The target is the bacterial protein VacJ: MSDYPRFTLNRGMVILRCKQPFADWLNANDPMPRNFTLAEINEEGNVFLIPSYDSPVDPVEIHQDAVKWVEKRWRMFFEHTLNDWLTDESLWPKNRTLKMFREWFVVEFNSMVWDMGNESLAVEDWDEFEEGDGLLH

The starting binder is a nanobody, numbered sequentially along its chain: QVQLQESGGGLVQPGGSLRLSCAASGFTFDLYRMSWVRQAPGEGREWVSTILASSGRTYYADSVKGRFTIARDNVKNTLYLLMDSLKSDDTAVYYCARSAGYGWGLAYWGQGTQVTVSS

All structures and binding effects described here are inferred by computation, not observed in experiments.

The first variant carries Arg57→Ser in the binder's CDR2, and it is predicted to bind more tightly than the starting design. Arg57 lies against the target's Glu43 and forms a salt bridge with it, whereas serine offers a hydrogen bond. Nearby, the binder's Leu52 and Ser55 gain contacts with that glutamate, and Ser54 adds a backbone hydrogen bond to target Glu44, although binder Tyr102 stops packing there. The shorter side chain may let CDR2 settle more closely around the acidic pair. Ser57 is carried forward.

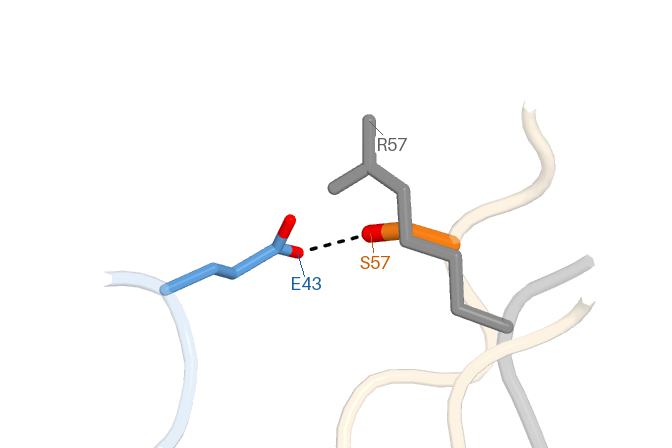
Arg57→Ser beside target Glu43, with the old side chain in gray, the new one in orange and target residues in blue. In every panel, a dashed line is a polar contact in that particular model; the text follows the consensus of the predictions, so the two can differ.

According to the prediction, the Trp104→Arg variant binds far worse than the best design so far. Trp104, in CDR3, rests against the target's Arg34, Phe36 and Trp85, while its backbone hydrogen-bonds to target Arg34 and Asp84. The variant has no reliable bound structure, but a positive charge plausibly suits this largely aromatic site poorly. Tryptophan stays.

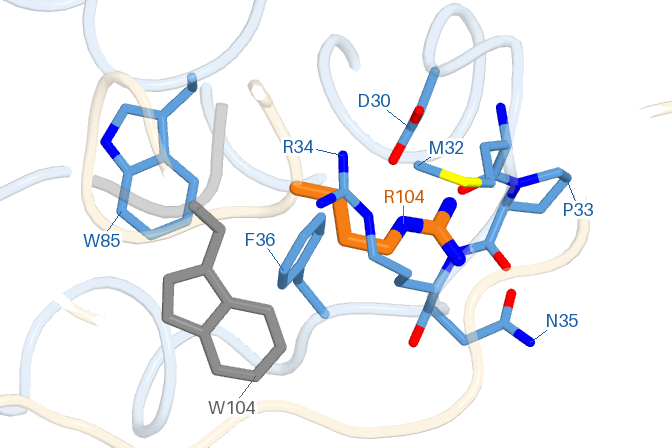
Trp104→Arg laid onto the earlier design's pose, near target Arg34, Phe36 and Trp85.

With Trp104→Phe, the binder is expected to hold the target less tightly. Phenylalanine preserves the backbone hydrogen bonds and still meets target Phe36 and Trp85, but it no longer packs against target Arg34. The smaller ring seems to fill the site less completely, and it is not kept.

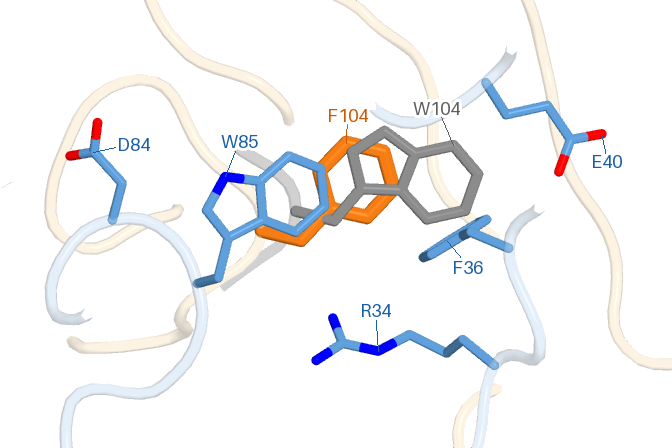
Trp104→Phe among target Arg34, Phe36, Asp84 and Trp85.

When Trp104→Leu and Gly105→Ala are modeled together in CDR3, the complex is about as stable as that of the best design so far. Leucine, like phenylalanine, touches target Phe36 and Trp85 but gives up packing against Arg34. Alanine retains glycine's backbone hydrogen bond to target Asp84 and adds contact with Trp85 and Leu86, while the binder's Trp47 and Tyr59 now reach target Phe36. These gains may offset the loss of the large ring, though the mutations' separate effects are unknown. Neither is adopted.

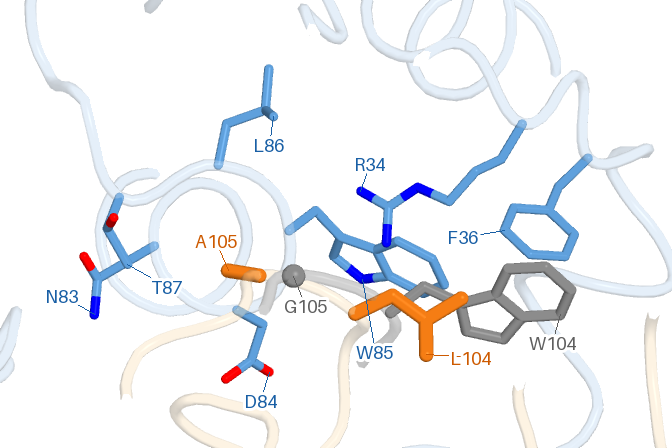
Trp104→Leu and Gly105→Ala with target Arg34, Phe36, Asp84, Trp85 and Leu86.

For the Gly105→Lys variant, predicted affinity is far lower than for the best design so far. Glycine sits close enough to target Asp84 for their backbones to hydrogen-bond. No dependable pose emerges with lysine, so it is only an inference that a long, charged side chain cannot fit where the chains run so close. Gly105 remains.

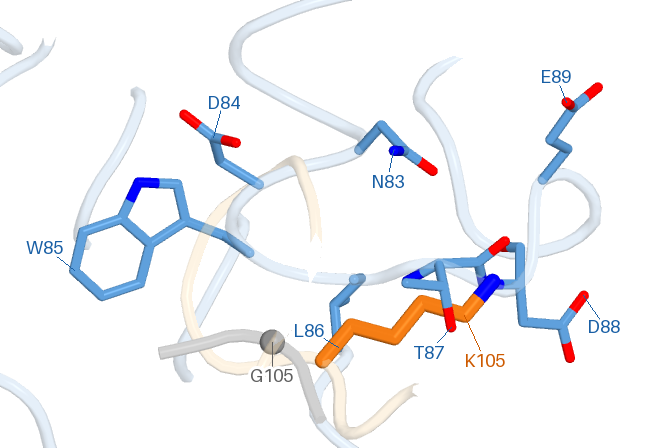
Gly105→Lys placed on the earlier design's pose, beside the target stretch from Asn83 to Glu89.

The next mutation evaluated is Tyr102→Ala in CDR3, and the result is a far tighter predicted binder. In the best design so far, the bulky tyrosine packs only against target Asn46. Alanine fits against both Gly45 and Asn46 of the target, and its backbone hydrogen-bonds to target Asp84. The binder's Arg33 also gains packing against target Glu44. Removing a large side chain can improve a fit, here probably by letting the loop approach more closely. Ala102 joins Ser57 in the design.

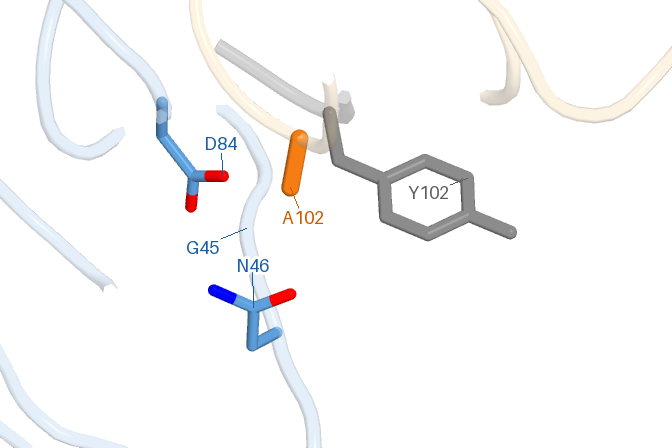
Tyr102→Ala next to target Gly45, Asn46 and Asp84.

The prediction for Leu106→His, also in CDR3, is much weaker binding than that of the best design so far. Leucine only grazes the target's Met32, Arg34 and Thr87, and the histidine variant cannot be placed on the target with confidence. Such light contacts do not explain so large an effect, although leucine may help shape the loop. It is retained.

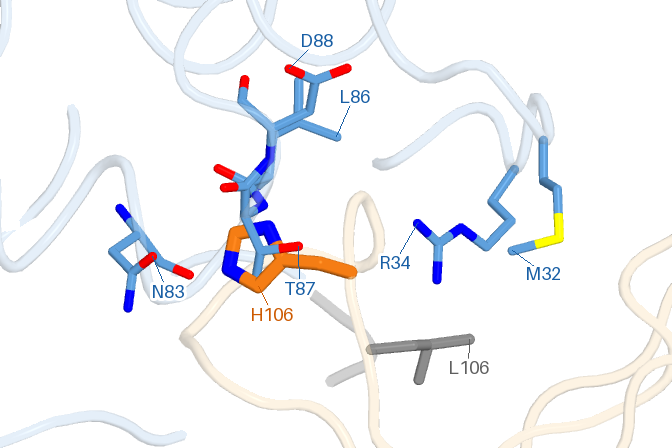
Leu106→His overlaid on the earlier design's pose, near target Met32, Arg34 and Thr87.

With Tyr32→Phe and Arg33→Lys in CDR1, the modeled binder grips the target more tightly. Phenylalanine lies against target Trp126 as tyrosine does, so that contact needs no hydroxyl. Lysine preserves the packing and salt bridge with target Glu44 but lacks arginine's hydrogen bond to its backbone, and binder Trp104 stops packing against target Arg34. The contacts offer no clear reason for the gain, and neither mutation can be credited alone. Both are carried forward.

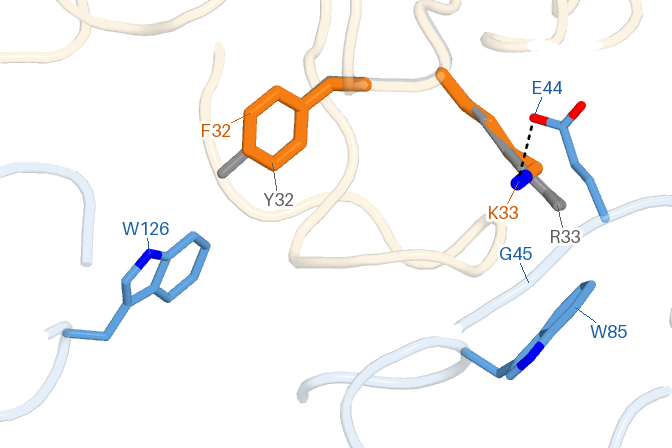
Tyr32→Phe and Arg33→Lys with target Glu44, Gly45, Trp85 and Trp126.

Modeling Leu106→Lys with Ala107→Asp in CDR3 greatly destabilizes the complex. Lysine makes a backbone hydrogen bond to target Thr87 but brings its positive charge close to target Arg34. Aspartate, like alanine, merely brushes Thr87. Elsewhere, binder Trp104 loses its backbone hydrogen bond to target Arg34, and binder Ala53 and Ser55 lose hydrogen bonds to target Glu44. Charge repulsion is a plausible cause, though the aspartate may contribute too. The pair is set aside.

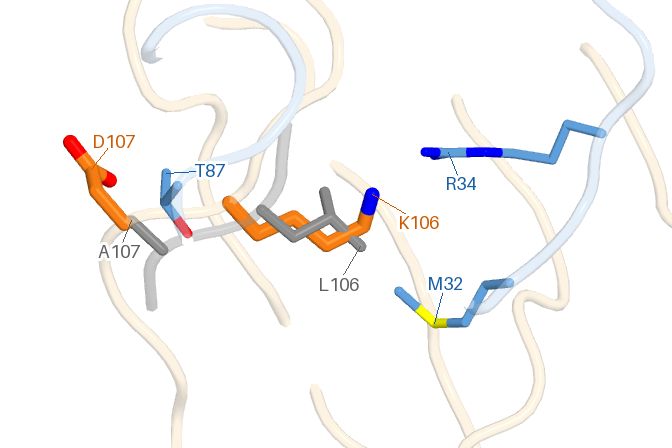
Leu106→Lys and Ala107→Asp beside target Met32, Arg34 and Thr87.

The variant combining Ser54→Arg in CDR2 with Trp104→Arg has far lower computed affinity than the best design so far. Ser54 hydrogen-bonds to target Glu44 through both side chain and backbone, whereas Arg54 finds no lasting partner. Arg104 touches target Phe36 and Trp85 and forms a salt bridge with Glu43, but loses the backbone bond to Asp84. The binder's Ser55 and Lys33 also lose contacts at the target's glutamates. Added positive charge does not seem to replace well-placed hydrogen bonds, even on an acidic surface, and neither mutation is kept.

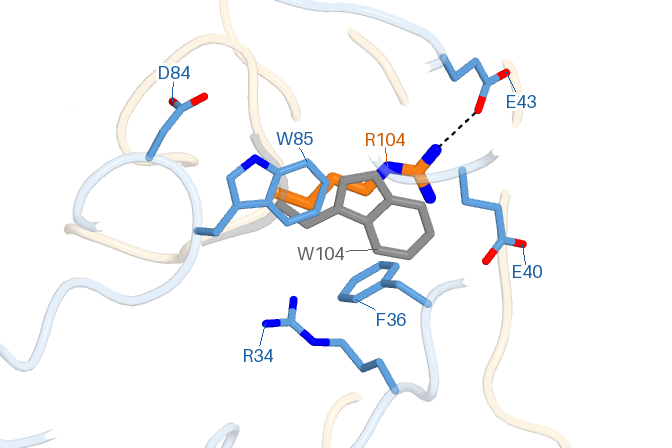
Trp104→Arg among target Arg34, Phe36, Glu43, Asp84 and Trp85.

Tyr59→Trp in CDR2 is evaluated next, and it gives a far looser binder in the prediction. Tyrosine leans on target Glu40 and hydrogen-bonds to Glu43, while tryptophan keeps only the packing. Binder Trp104 also trades its backbone hydrogen bond with target Arg34 for a packing contact. The tyrosine hydroxyl is probably worth more here than a larger ring, and Tyr59 stays.

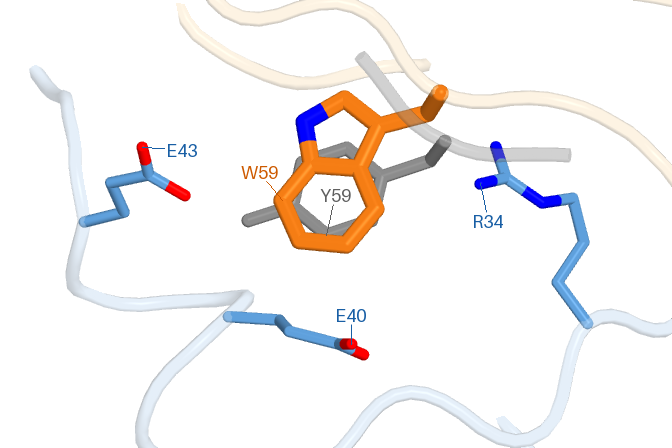
Tyr59→Trp near target Arg34, Glu40 and Glu43.

According to the calculation, the Ala102→Ser variant binds worse than the best design so far. Serine keeps alanine's contacts and adds hydrogen bonds to target Asn46 and Asp84, while binder Lys33 loses its packing against target Glu44. Extra hydrogen bonds need not be a net gain: a hydroxyl must shed water to enter an interface, and that cost may go unrepaid here. Alanine is retained.

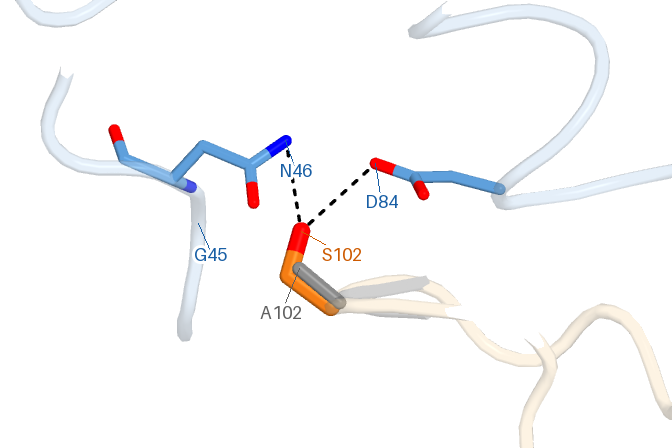
Ala102→Ser beside target Gly45, Asn46 and Asp84.

With Ser54→Lys in CDR2 and Gly101→His in CDR3, the binder is predicted to attach much less tightly. Gly101 hardly meets target Asp84, whereas histidine packs against the target's His80, Asp84 and Trp126, and CDR3 gains backbone hydrogen bonds. Lys54, however, gives up serine's hydrogen bonds to target Glu44, and the binder's Lys33, Ala53 and Ser55 also lose contacts with the glutamate pair. Disruption there may outweigh the new CDR3 contacts, although neither mutation is tested alone. Both are dropped.

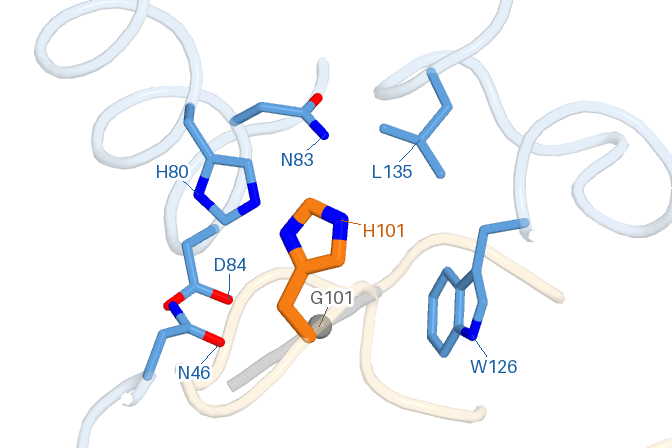
Gly101→His with target His80, Asp84 and Trp126.

When Leu106→Phe is modeled, the complex is destabilized. The ring packs against target Met32 and Arg34, which leucine only skims, and the residue's backbone hydrogen-bonds to target Thr87. Binder Trp104 also regains packing against target Arg34. These added contacts do not account for the decline, a reminder that more contact need not mean a better fit. Leu106 stays.

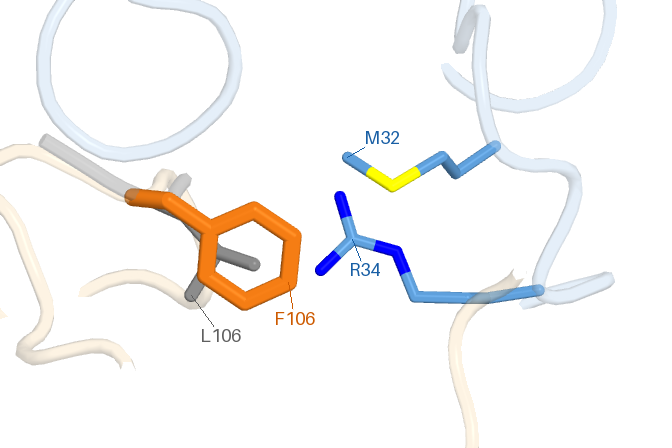
Leu106→Phe next to target Met32 and Arg34.

For Gly101→Leu combined with Trp104→Arg, expected affinity is far below that of the best design so far. The mutations replace a glycine in faint contact with target Asp84 and the tryptophan seated against target Phe36 and Trp85, and no trustworthy complex results. Arg104 alone is already strongly disfavored in an earlier variant, so little can be learned about Leu101. Neither is carried forward.

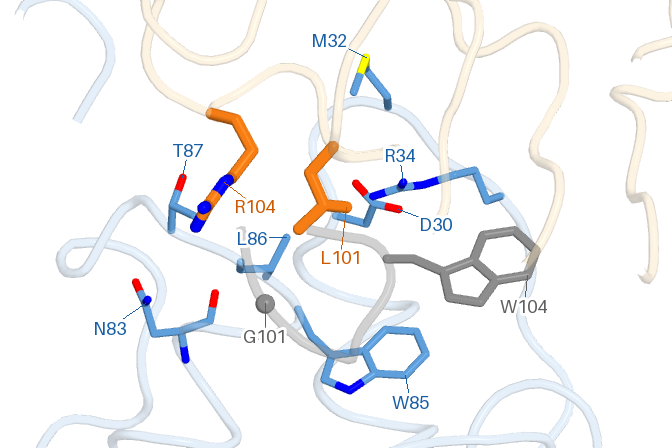
Gly101→Leu and Trp104→Arg laid onto the earlier design's pose, near target Met32, Arg34, Asn83 and Trp85.

Evaluating Gly103→Leu in CDR3 yields a far looser predicted binder. Glycine makes only slight contact with target Asp84 and Trp85, and the variant's position on the target is uncertain. Glycine can matter by leaving room or by allowing backbone angles that other residues resist, and either could apply next to binder Trp104. Gly103 is kept.

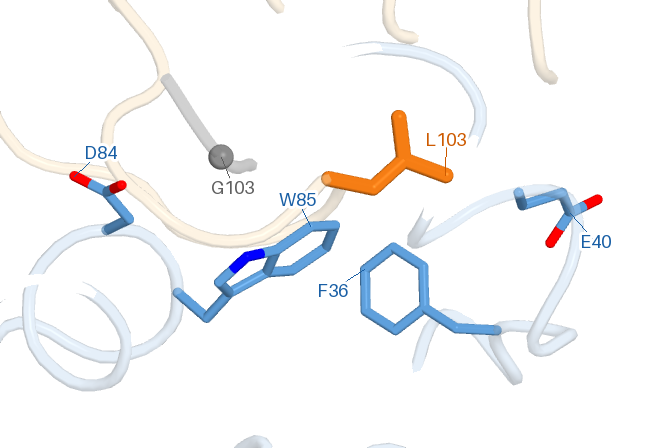
Gly103→Leu placed on the earlier design's pose, among target Phe36, Glu40, Asp84 and Trp85.

The prediction has the Gly105→Met variant binding far worse than the best design so far. Methionine lies along target Trp85, Leu86 and Thr87, but the backbone hydrogen bond to target Asp84 disappears. Alongside the lysine and alanine variants, this suggests that a long side chain, even an uncharged one, pushes the backbones apart. Glycine remains.

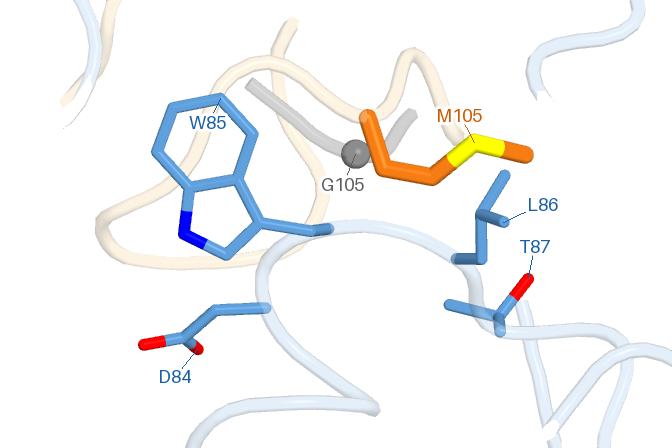
Gly105→Met beside target Asp84, Trp85, Leu86 and Thr87.

With Ala107→Met, the binder is computed to hold the target less tightly. Both side chains scarcely reach target Thr87, so the added length brings no new interaction. Binder Lys33 loses its packing against target Glu44, but the local contacts give no clear explanation. The mutation is not adopted.

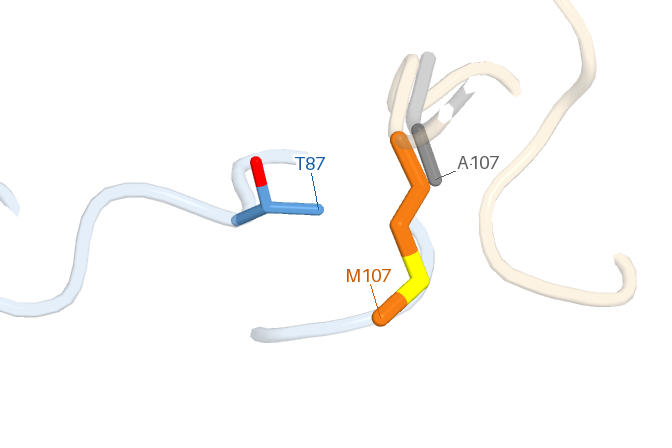
Ala107→Met near target Thr87.

The best design overall carries Tyr32→Phe, Arg33→Lys, Arg57→Ser and Tyr102→Ala. It is predicted to bind far better than the starting design, and its interface is modeled with confidence.

Its sequence is: QVQLQESGGGLVQPGGSLRLSCAASGFTFDLFKMSWVRQAPGEGREWVSTILASSGSTYYADSVKGRFTIARDNVKNTLYLLMDSLKSDDTAVYYCARSAGAGWGLAYWGQGTQVTVSS

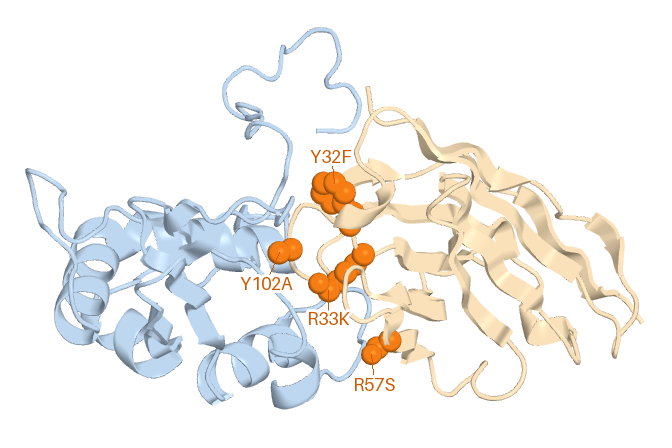
The whole final complex, with the target in pale blue, the binder in pale orange and the side chains that differ from the start as orange spheres.

The predictions favor a binder that surrounds the target's Glu43 and Glu44 with short hydrogen-bonding groups. The binder's Ser54, Ser55 and Ser57 and the backbone of Ala53 supply these, supported by packing from Leu52, the hydroxyl of Tyr59 and a salt bridge from Lys33. That lysine is favored jointly with Phe32, whose ring meets target Trp126.

In CDR3, the predictions favor small residues around a large hydrophobic one. Binder Ala102 fits against target Gly45 and Asn46, and binder Trp104 rests on target Phe36 and Trp85. Their backbones, with that of Gly105, hydrogen-bond to target Asp84. Leu104 paired with Ala105 is a comparable alternative in the design where it is tried. The binder's Gly103, Leu106 and Ala107 are preferred to the replacements tested despite their light contacts, and its framework residues Val37, Arg45 and Trp109 pack around target Met32, with binder Trp47 against target Arg34.

The predictions argue against long basic side chains at binder positions 54 and 57, although the evidence at 54 comes only from paired mutations. They also disfavor tryptophan at 59, tyrosine or serine at 102, arginine or phenylalanine at 104, bulk at 103 or 105, and aromatic or, probably, positively charged residues at 106. Overall, they reward a close fit that preserves the hydrogen bonds to the target's acidic residues more than added charge or size.